Interviewer: What is the target, and where does the binder sit?

Designer: It is a CGCGG family rSAM-modified RiPP protein from Bacillales. The binder, a nanobody, sits against a surface formed by helices. All structures and binding outcomes here come from computed models of the pair, not from measurements.

Interviewer: The target sequence is: MEKNWSVSLEEDNYINNIELLVNDALTAVSQTAKGFYVNIVTPAKLGNPDDYLTDVLQLHFGNKVDAQFIDQCGCGGYVLRVWKSK

The starting nanobody is: QLQLQESGPGLVKPSETLSLTCTVSGGSVSGIFYAWSWIRQPPGKGLEWIGHIVSGGGPGYNPSLKNRVTISVDTSKNQFSLKLSSVTAADTAVYYCARRRAGKSGYDSRGQGTLVTVSS

Structure prediction before any mutation:
Amino acid sequence: MEKNWSVSLEEDNYINNIELLVNDALTAVSQTAKGFYVNIVTPAKLGNPDDYLTDVLQLHFGNKVDAQFIDQCGCGGYVLRVWKSK
Amino acid sequence: QLQLQESGPGLVKPSETLSLTCTVSGGSVSGIFYAWSWIRQPPGKGLEWIGHIVSGGGPGYNPSLKNRVTISVDTSKNQFSLKLSSVTAADTAVYYCARRRAGKSGYDSRGQGTLVTVSS
Repeated sequence: MEKNWSVSLEEDNYINNIELLVNDALTAVSQTAKGFYVNIVTPAKLGNPDDYLTDVLQLHFGNKVDAQFIDQCGCGGYVLRVWKSK
Repeated sequence: QLQLQESGPGLVKPSETLSLTCTVSGGSVSGIFYAWSWIRQPPGKGLEWIGHIVSGGGPGYNPSLKNRVTISVDTSKNQFSLKLSSVTAADTAVYYCARRRAGKSGYDSRGQGTLVTVSS
């Protein structure tokens, strides 16, 4: 994706399978071009994605990504913005 | 209980490839939350991180060693391995395999270590 974009990971199956959510988040970041970001929208029931997703993103991508918890969206989910940086 | 065990030759000739395997029991190498690491301690020196691999992701290497290092995982055997090419006497060390969880700075499990001596 050579643009800023968003992916919704809010389906009920994610609530019961956090590893599936994390895998799909990793895929979305992998598909994001350098210099762009992806907003990852996560289920509110799982809480702040910064608590469980950010460290795994750093494990897989290292200093190539910067993750920032933005806010709760109007949809009720939590938004983690992940920049694909240097 | 998770256990890690290093195996491989204890003596390697200069210019050859050092090859070690870490066998993991009591847990799986295929998870996405852990890095599987190789570290070493040369005689009289501190610990040096060699590199790691994340199952389903990729390896990361110490920049000073990256041209000579390959780390891989074999999920069918529940093992991960180290190859260090073109060794010299400076590569003589105790080699450890270790596991690190995402977000932690230390290792939550480490093997007992294996001495590898590079000598002609």

With each chain numbered sequentially, rather than by an antibody scheme, what touches what?

Designer: In the binder's CDR1 loop, I32 rests against target E19 and V22, and F33 against target V22 and V56. V54 in CDR2 meets target L59 and H60, while A102 in CDR3 meets target D55, V56 and L59.

Interviewer: The first candidate changes the binder's I to E at position 32 and G to N at position 103. What happens?

Designer: Besides its packing, I32 makes a backbone hydrogen bond to target H60, while G103 grazes target D55. The pair is expected to hurt, and no reliable pose emerges. A glutamate might be repelled by target E19, but neither substitution can be singled out.

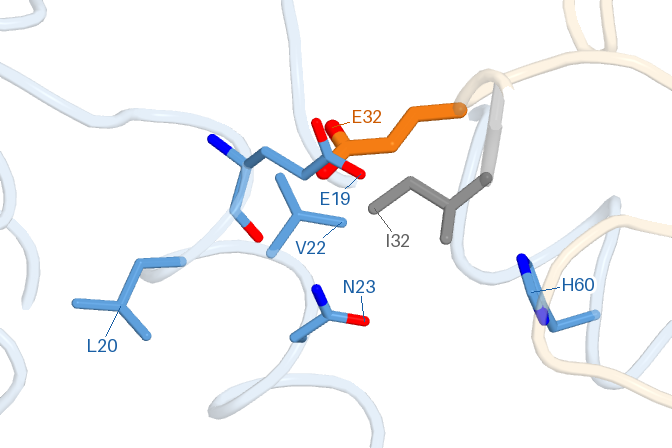
I to E at position 32, overlaid on the earlier pose near target E19, V22 and H60, with the old side chain gray, the new one orange and target residues blue. Each close-up shows one of several predicted models, with close polar atoms joined by dashes; the text follows the consensus of the predictions, so the two can differ.

Interviewer: What about I to V at position 32 alone?

Designer: This trims the side chain lying against target E19 and V22. Computed binding goes down, and the binder's placement becomes uncertain. In this setting, the extra carbon may supply useful packing.

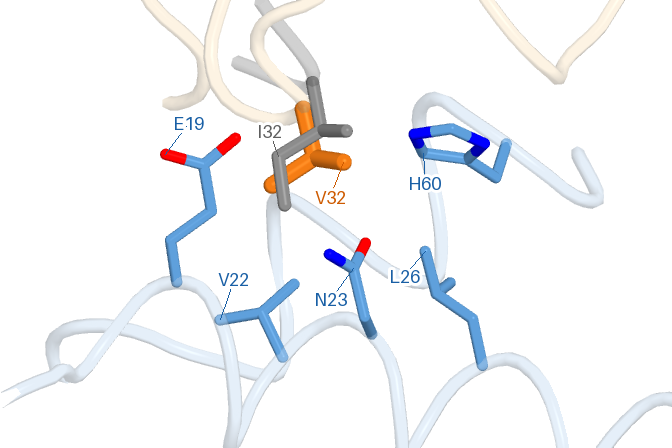
I to V at position 32, with target E19, V22, N23, L26 and H60.

Interviewer: And A to I at position 102 with G to K at position 103?

Designer: A102 nestles against target D55, V56 and L59, and G103 skims that same aspartate. The modelled interface deteriorates, leaving no dependable pose. Two larger residues may crowd this part of CDR3.

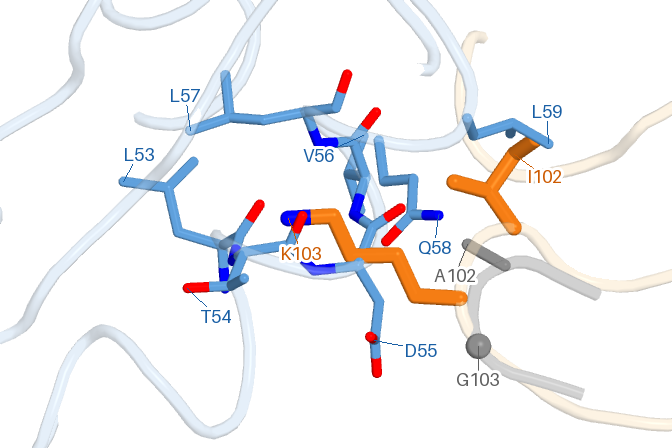
A to I at position 102 and G to K at position 103, overlaid on the earlier pose near target D55, V56 and L59.

Interviewer: How does A to I at position 35 fare?

Designer: This CDR1 alanine only brushes target L59. The substitution is predicted to weaken binding. New contacts cannot be assigned, but there may be too little room for a branched side chain.

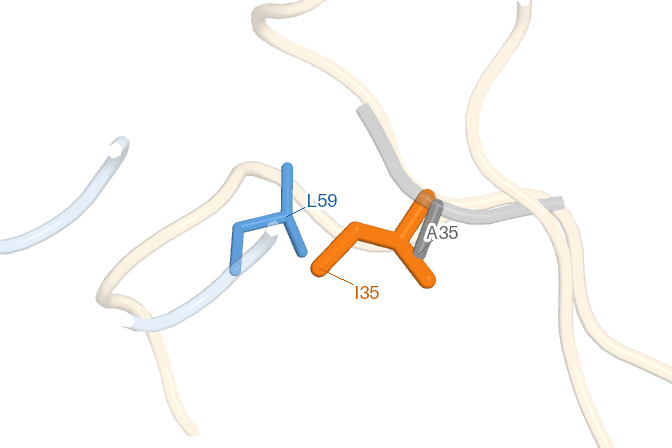
A to I at position 35, overlaid on the earlier pose beside target L59.

Interviewer: What does A to H at position 102 do?

Designer: It replaces the methyl group facing target D55, V56 and L59, and is expected to hurt. The binder has no clear placement, perhaps because a polar ring fits poorly where a methyl sits.

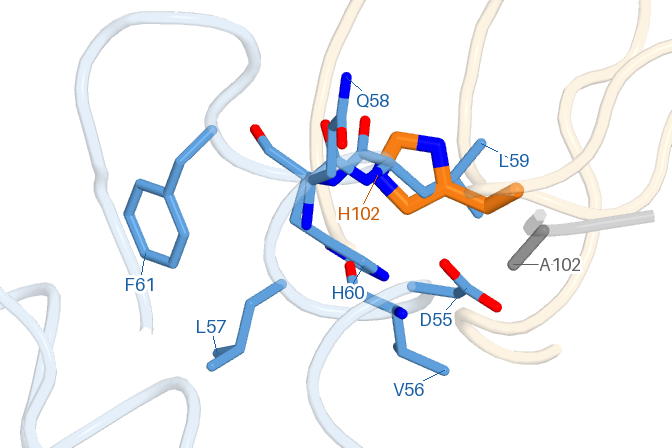
A to H at position 102, overlaid on the earlier pose near target D55, V56 and L59.

Interviewer: And S to G at position 55?

Designer: This CDR2 serine has only marginal contact with target H60. Computed binding goes up, making this candidate the running best. Glycine's contact is just as marginal, so the contacts don't explain the gain.

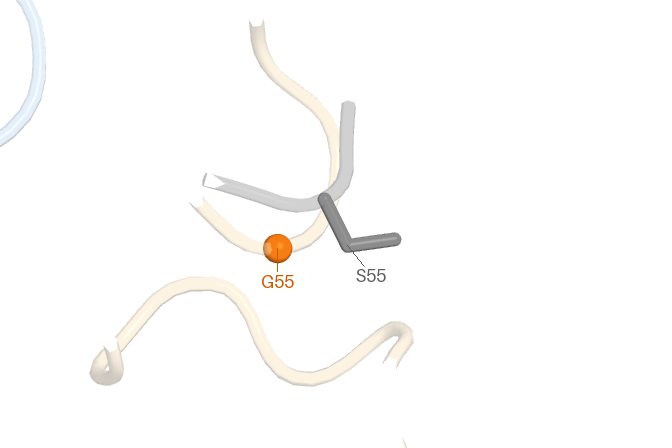
S to G at position 55, with no target residue close enough to be drawn.

Interviewer: On that background, what about F to L at position 33 with Y to N at position 34?

Designer: F33 lies against target V22 and V56, while Y34 scarcely reaches target L59. The modelled interface deteriorates sharply, with no trustworthy pose. Removing both aromatic rings could cost hydrophobic packing and support for CDR1, though their shares are unknown.

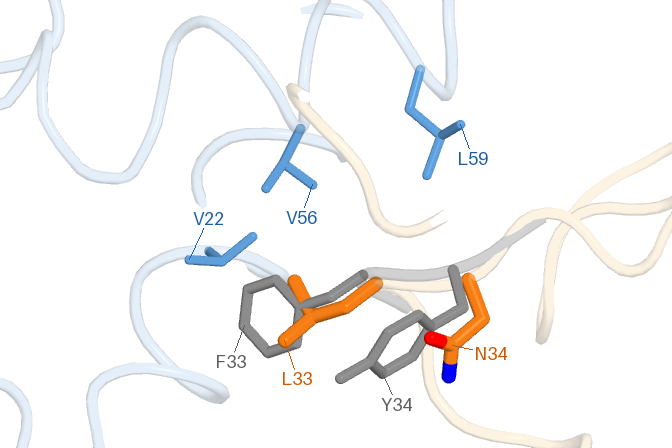
F to L at position 33 and Y to N at position 34, overlaid on the earlier pose near target V22, V56 and L59.

Interviewer: What comes of A to L at position 102?

Designer: The alanine's neighbours are again target D55, V56 and L59. Computed binding goes down steeply, and the pose is unresolved. Leucine is hydrophobic too, which suggests that size is the difficulty.

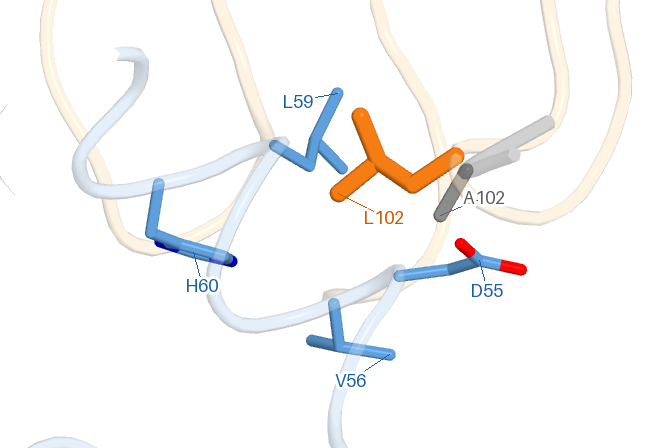
A to L at position 102, overlaid on the earlier pose near target D55, V56, L59 and H60.

Interviewer: Suppose F to L at position 33 comes with A to V at position 102?

Designer: Both original residues touch target V56, with F33 also meeting target V22, and A102 target D55 and L59. The pair is predicted to weaken binding greatly. No convincing arrangement appears. Shrinking one side chain while enlarging the other may spoil their shared packing, but either could be responsible.

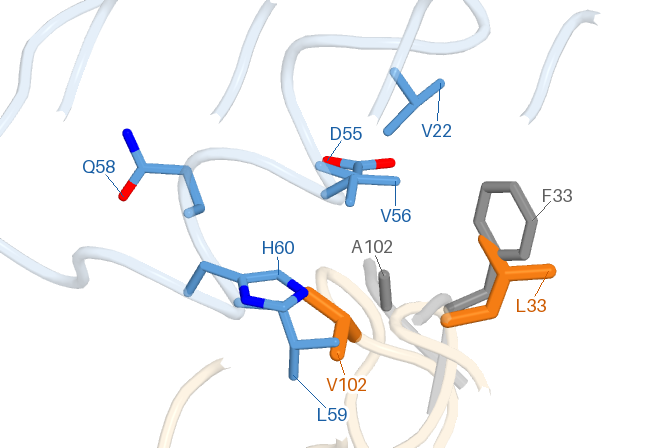
F to L at position 33 and A to V at position 102, overlaid on the earlier pose near target V22, D55, V56 and L59.

Interviewer: What about I to V at position 32 with G to I at position 56?

Designer: I32 touches target E19 and V22 and bonds through its backbone to target H60. G56, in CDR2, has no consistent partner. The modelled interface improves, and both substitutions join the running best.

V32 keeps that hydrogen bond and contacts target V22, N23, L26 and H60. I56 lies against target L26 and H60, and both it and binder G57 make backbone hydrogen bonds to that histidine. Binder A35 also settles against target L59. The new hydrophobic side chain plausibly anchors CDR2, although this comparison changes two residues at once.

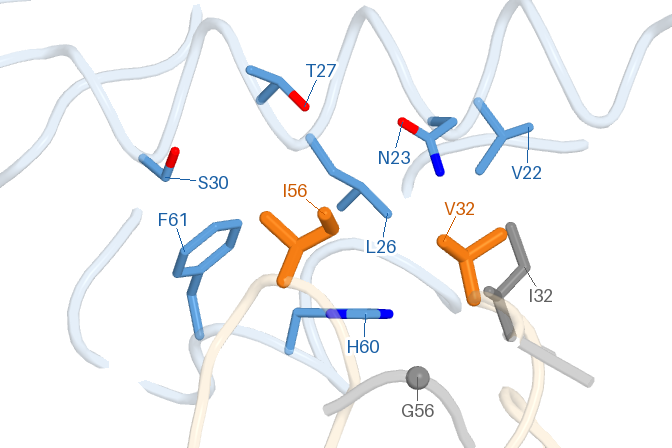
I to V at position 32 and G to I at position 56, with target V22, N23, L26 and H60.

Interviewer: How about G to Q at position 103?

Designer: The glycine makes only glancing contact with target D55. Glutamine is expected to hurt badly, and gives no reliable pose. CDR3 may need glycine's small size or backbone freedom here.

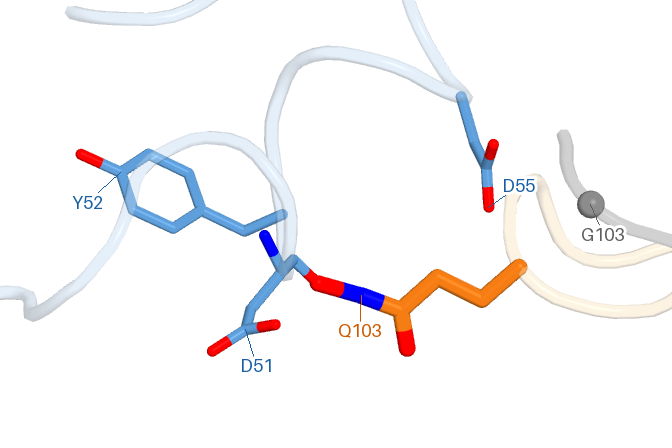
G to Q at position 103, with target D51, Y52 and D55.

Interviewer: And G to S at position 55, restoring the starting residue?

Designer: The glycine hardly reaches target H60. Serine is predicted to strengthen binding, so it returns to the running best. It too hardly reaches the histidine, while binder V32 gains packing with target E19 and loses it with target H60. The preference at position 55 seems to depend on the surrounding residues, with no clear explanation in its own contacts.

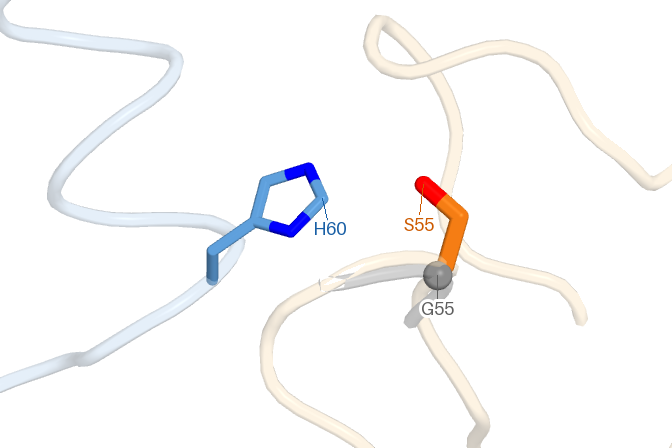
G to S at position 55, with target H60.

Interviewer: What happens with H to I at position 52?

Designer: This CDR2 histidine lightly touches target L59. Computed binding goes down a long way, and the placement is uncertain. So faint a contact doesn't explain the loss, but the histidine might support the binder's loops.

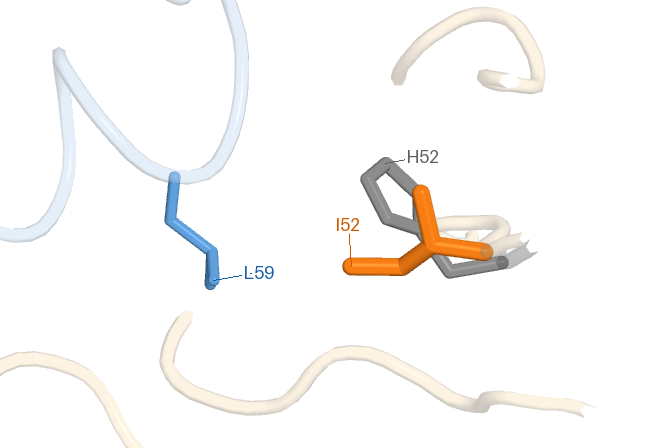
H to I at position 52, overlaid on the earlier pose beside target L59.

Interviewer: And G to T at position 57 with G to K at position 103?

Designer: G57 bonds through its backbone to target H60, and G103 grazes target D55. The modelled interface deteriorates markedly. Yet T57 contacts target H60 and F61 and hydrogen bonds to the histidine's backbone, while K103 leans on target D55. These contacts don't account for the decline. Replacing either glycine might strain its loop.

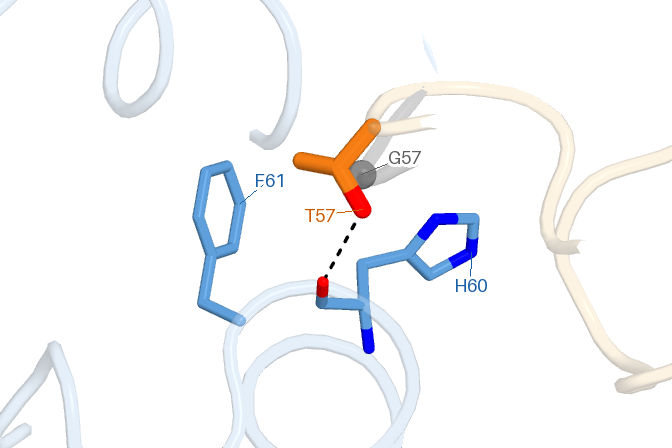
G to T at position 57, with target H60 and F61.

Interviewer: What does I to T at position 56 do?

Designer: I56 covers target L26 and H60, with a backbone hydrogen bond to the latter. Threonine is predicted to weaken binding substantially. It still touches both and hydrogen bonds to the histidine, but binder G57 loses its bond there, and binder V32 loses contact with target N23. A smaller, more polar side chain probably seats the loops less well.

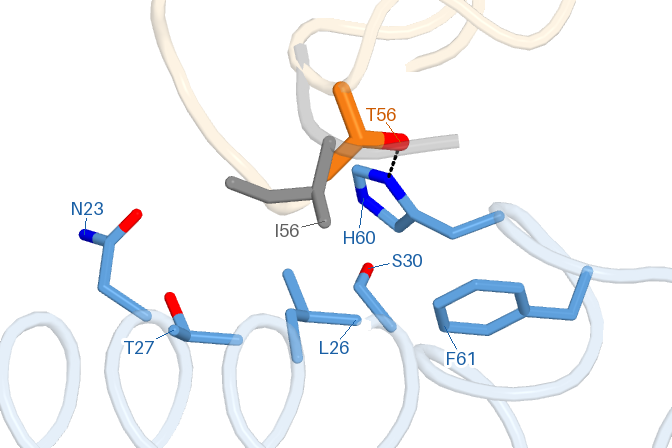
I to T at position 56, with target N23, L26 and H60.

Interviewer: And I to S at position 56 with R to H at position 100?

Designer: I56 has those same contacts with target L26 and H60, while R100 in CDR3 just brushes target L59. Computed binding goes down sharply. S56 hydrogen bonds to target H60 but lacks isoleucine's packing, and H100 remains peripheral. Binder G57 again loses its bond, and V32 its contact with target N23. The resemblance to threonine points toward position 56, though position 100 may contribute.

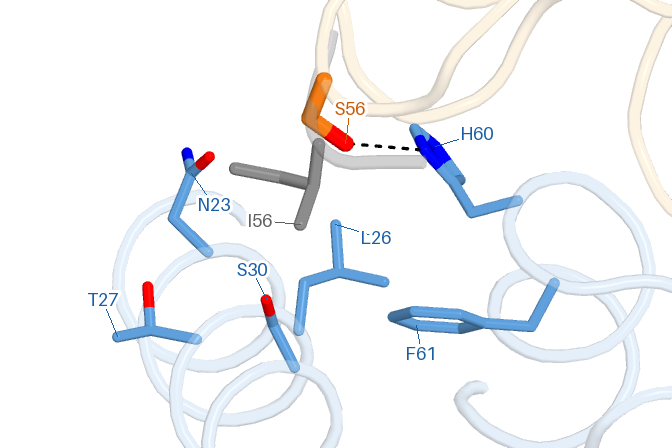
I to S at position 56, with target N23, L26 and H60.

Interviewer: Which candidate comes out best overall?

Designer: The one carrying I to V at position 32 and G to I at position 56, with serine restored at position 55. Its sequence is: QLQLQESGPGLVKPSETLSLTCTVSGGSVSGVFYAWSWIRQPPGKGLEWIGHIVSIGGPGYNPSLKNRVTISVDTSKNQFSLKLSSVTAADTAVYYCARRRAGKSGYDSRGQGTLVTVSS

Its predicted binding is far better than the start's, and its interface is modelled with confidence. Only I56 separates it from the candidate with V32 alone, which falls below the start, so I56 makes the difference in that background.

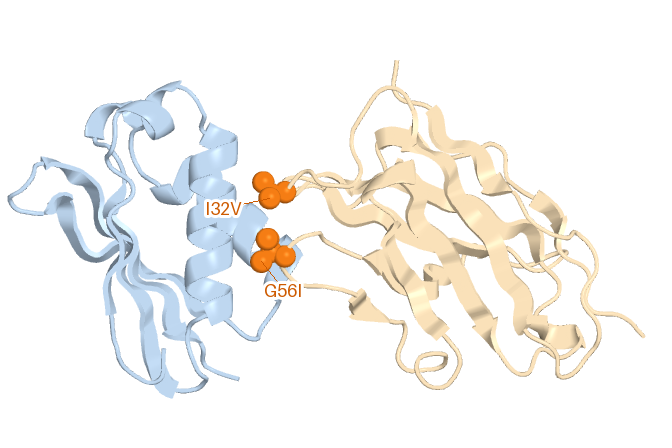
The whole final complex, with the target pale blue, the binder pale orange and the side chains that differ from the start as orange spheres.

Interviewer: So what does this target want from a binder?

Designer: The predictions favor hydrophobic packing across its helices, together with backbone hydrogen bonds from binder positions 32, 56 and 57 to target H60. That means isoleucine at 56 against target L26 and H60, and a branched hydrophobic residue at 32 against target V22, without establishing that valine beats isoleucine there. The favored design also keeps aromatic F33 against target E19, V22 and V56, and V54 against target L59 and H60.

Elsewhere on the binder, the predictions favor small residues: alanine at 35 and 102, glycine at 103 and, less certainly, glycine at 57. They argue against adding bulk at those positions, putting a small polar residue at 56, or swapping H52 for isoleucine. From paired substitutions only, they also discourage a negative charge at 32 and the loss of the CDR1 aromatic rings.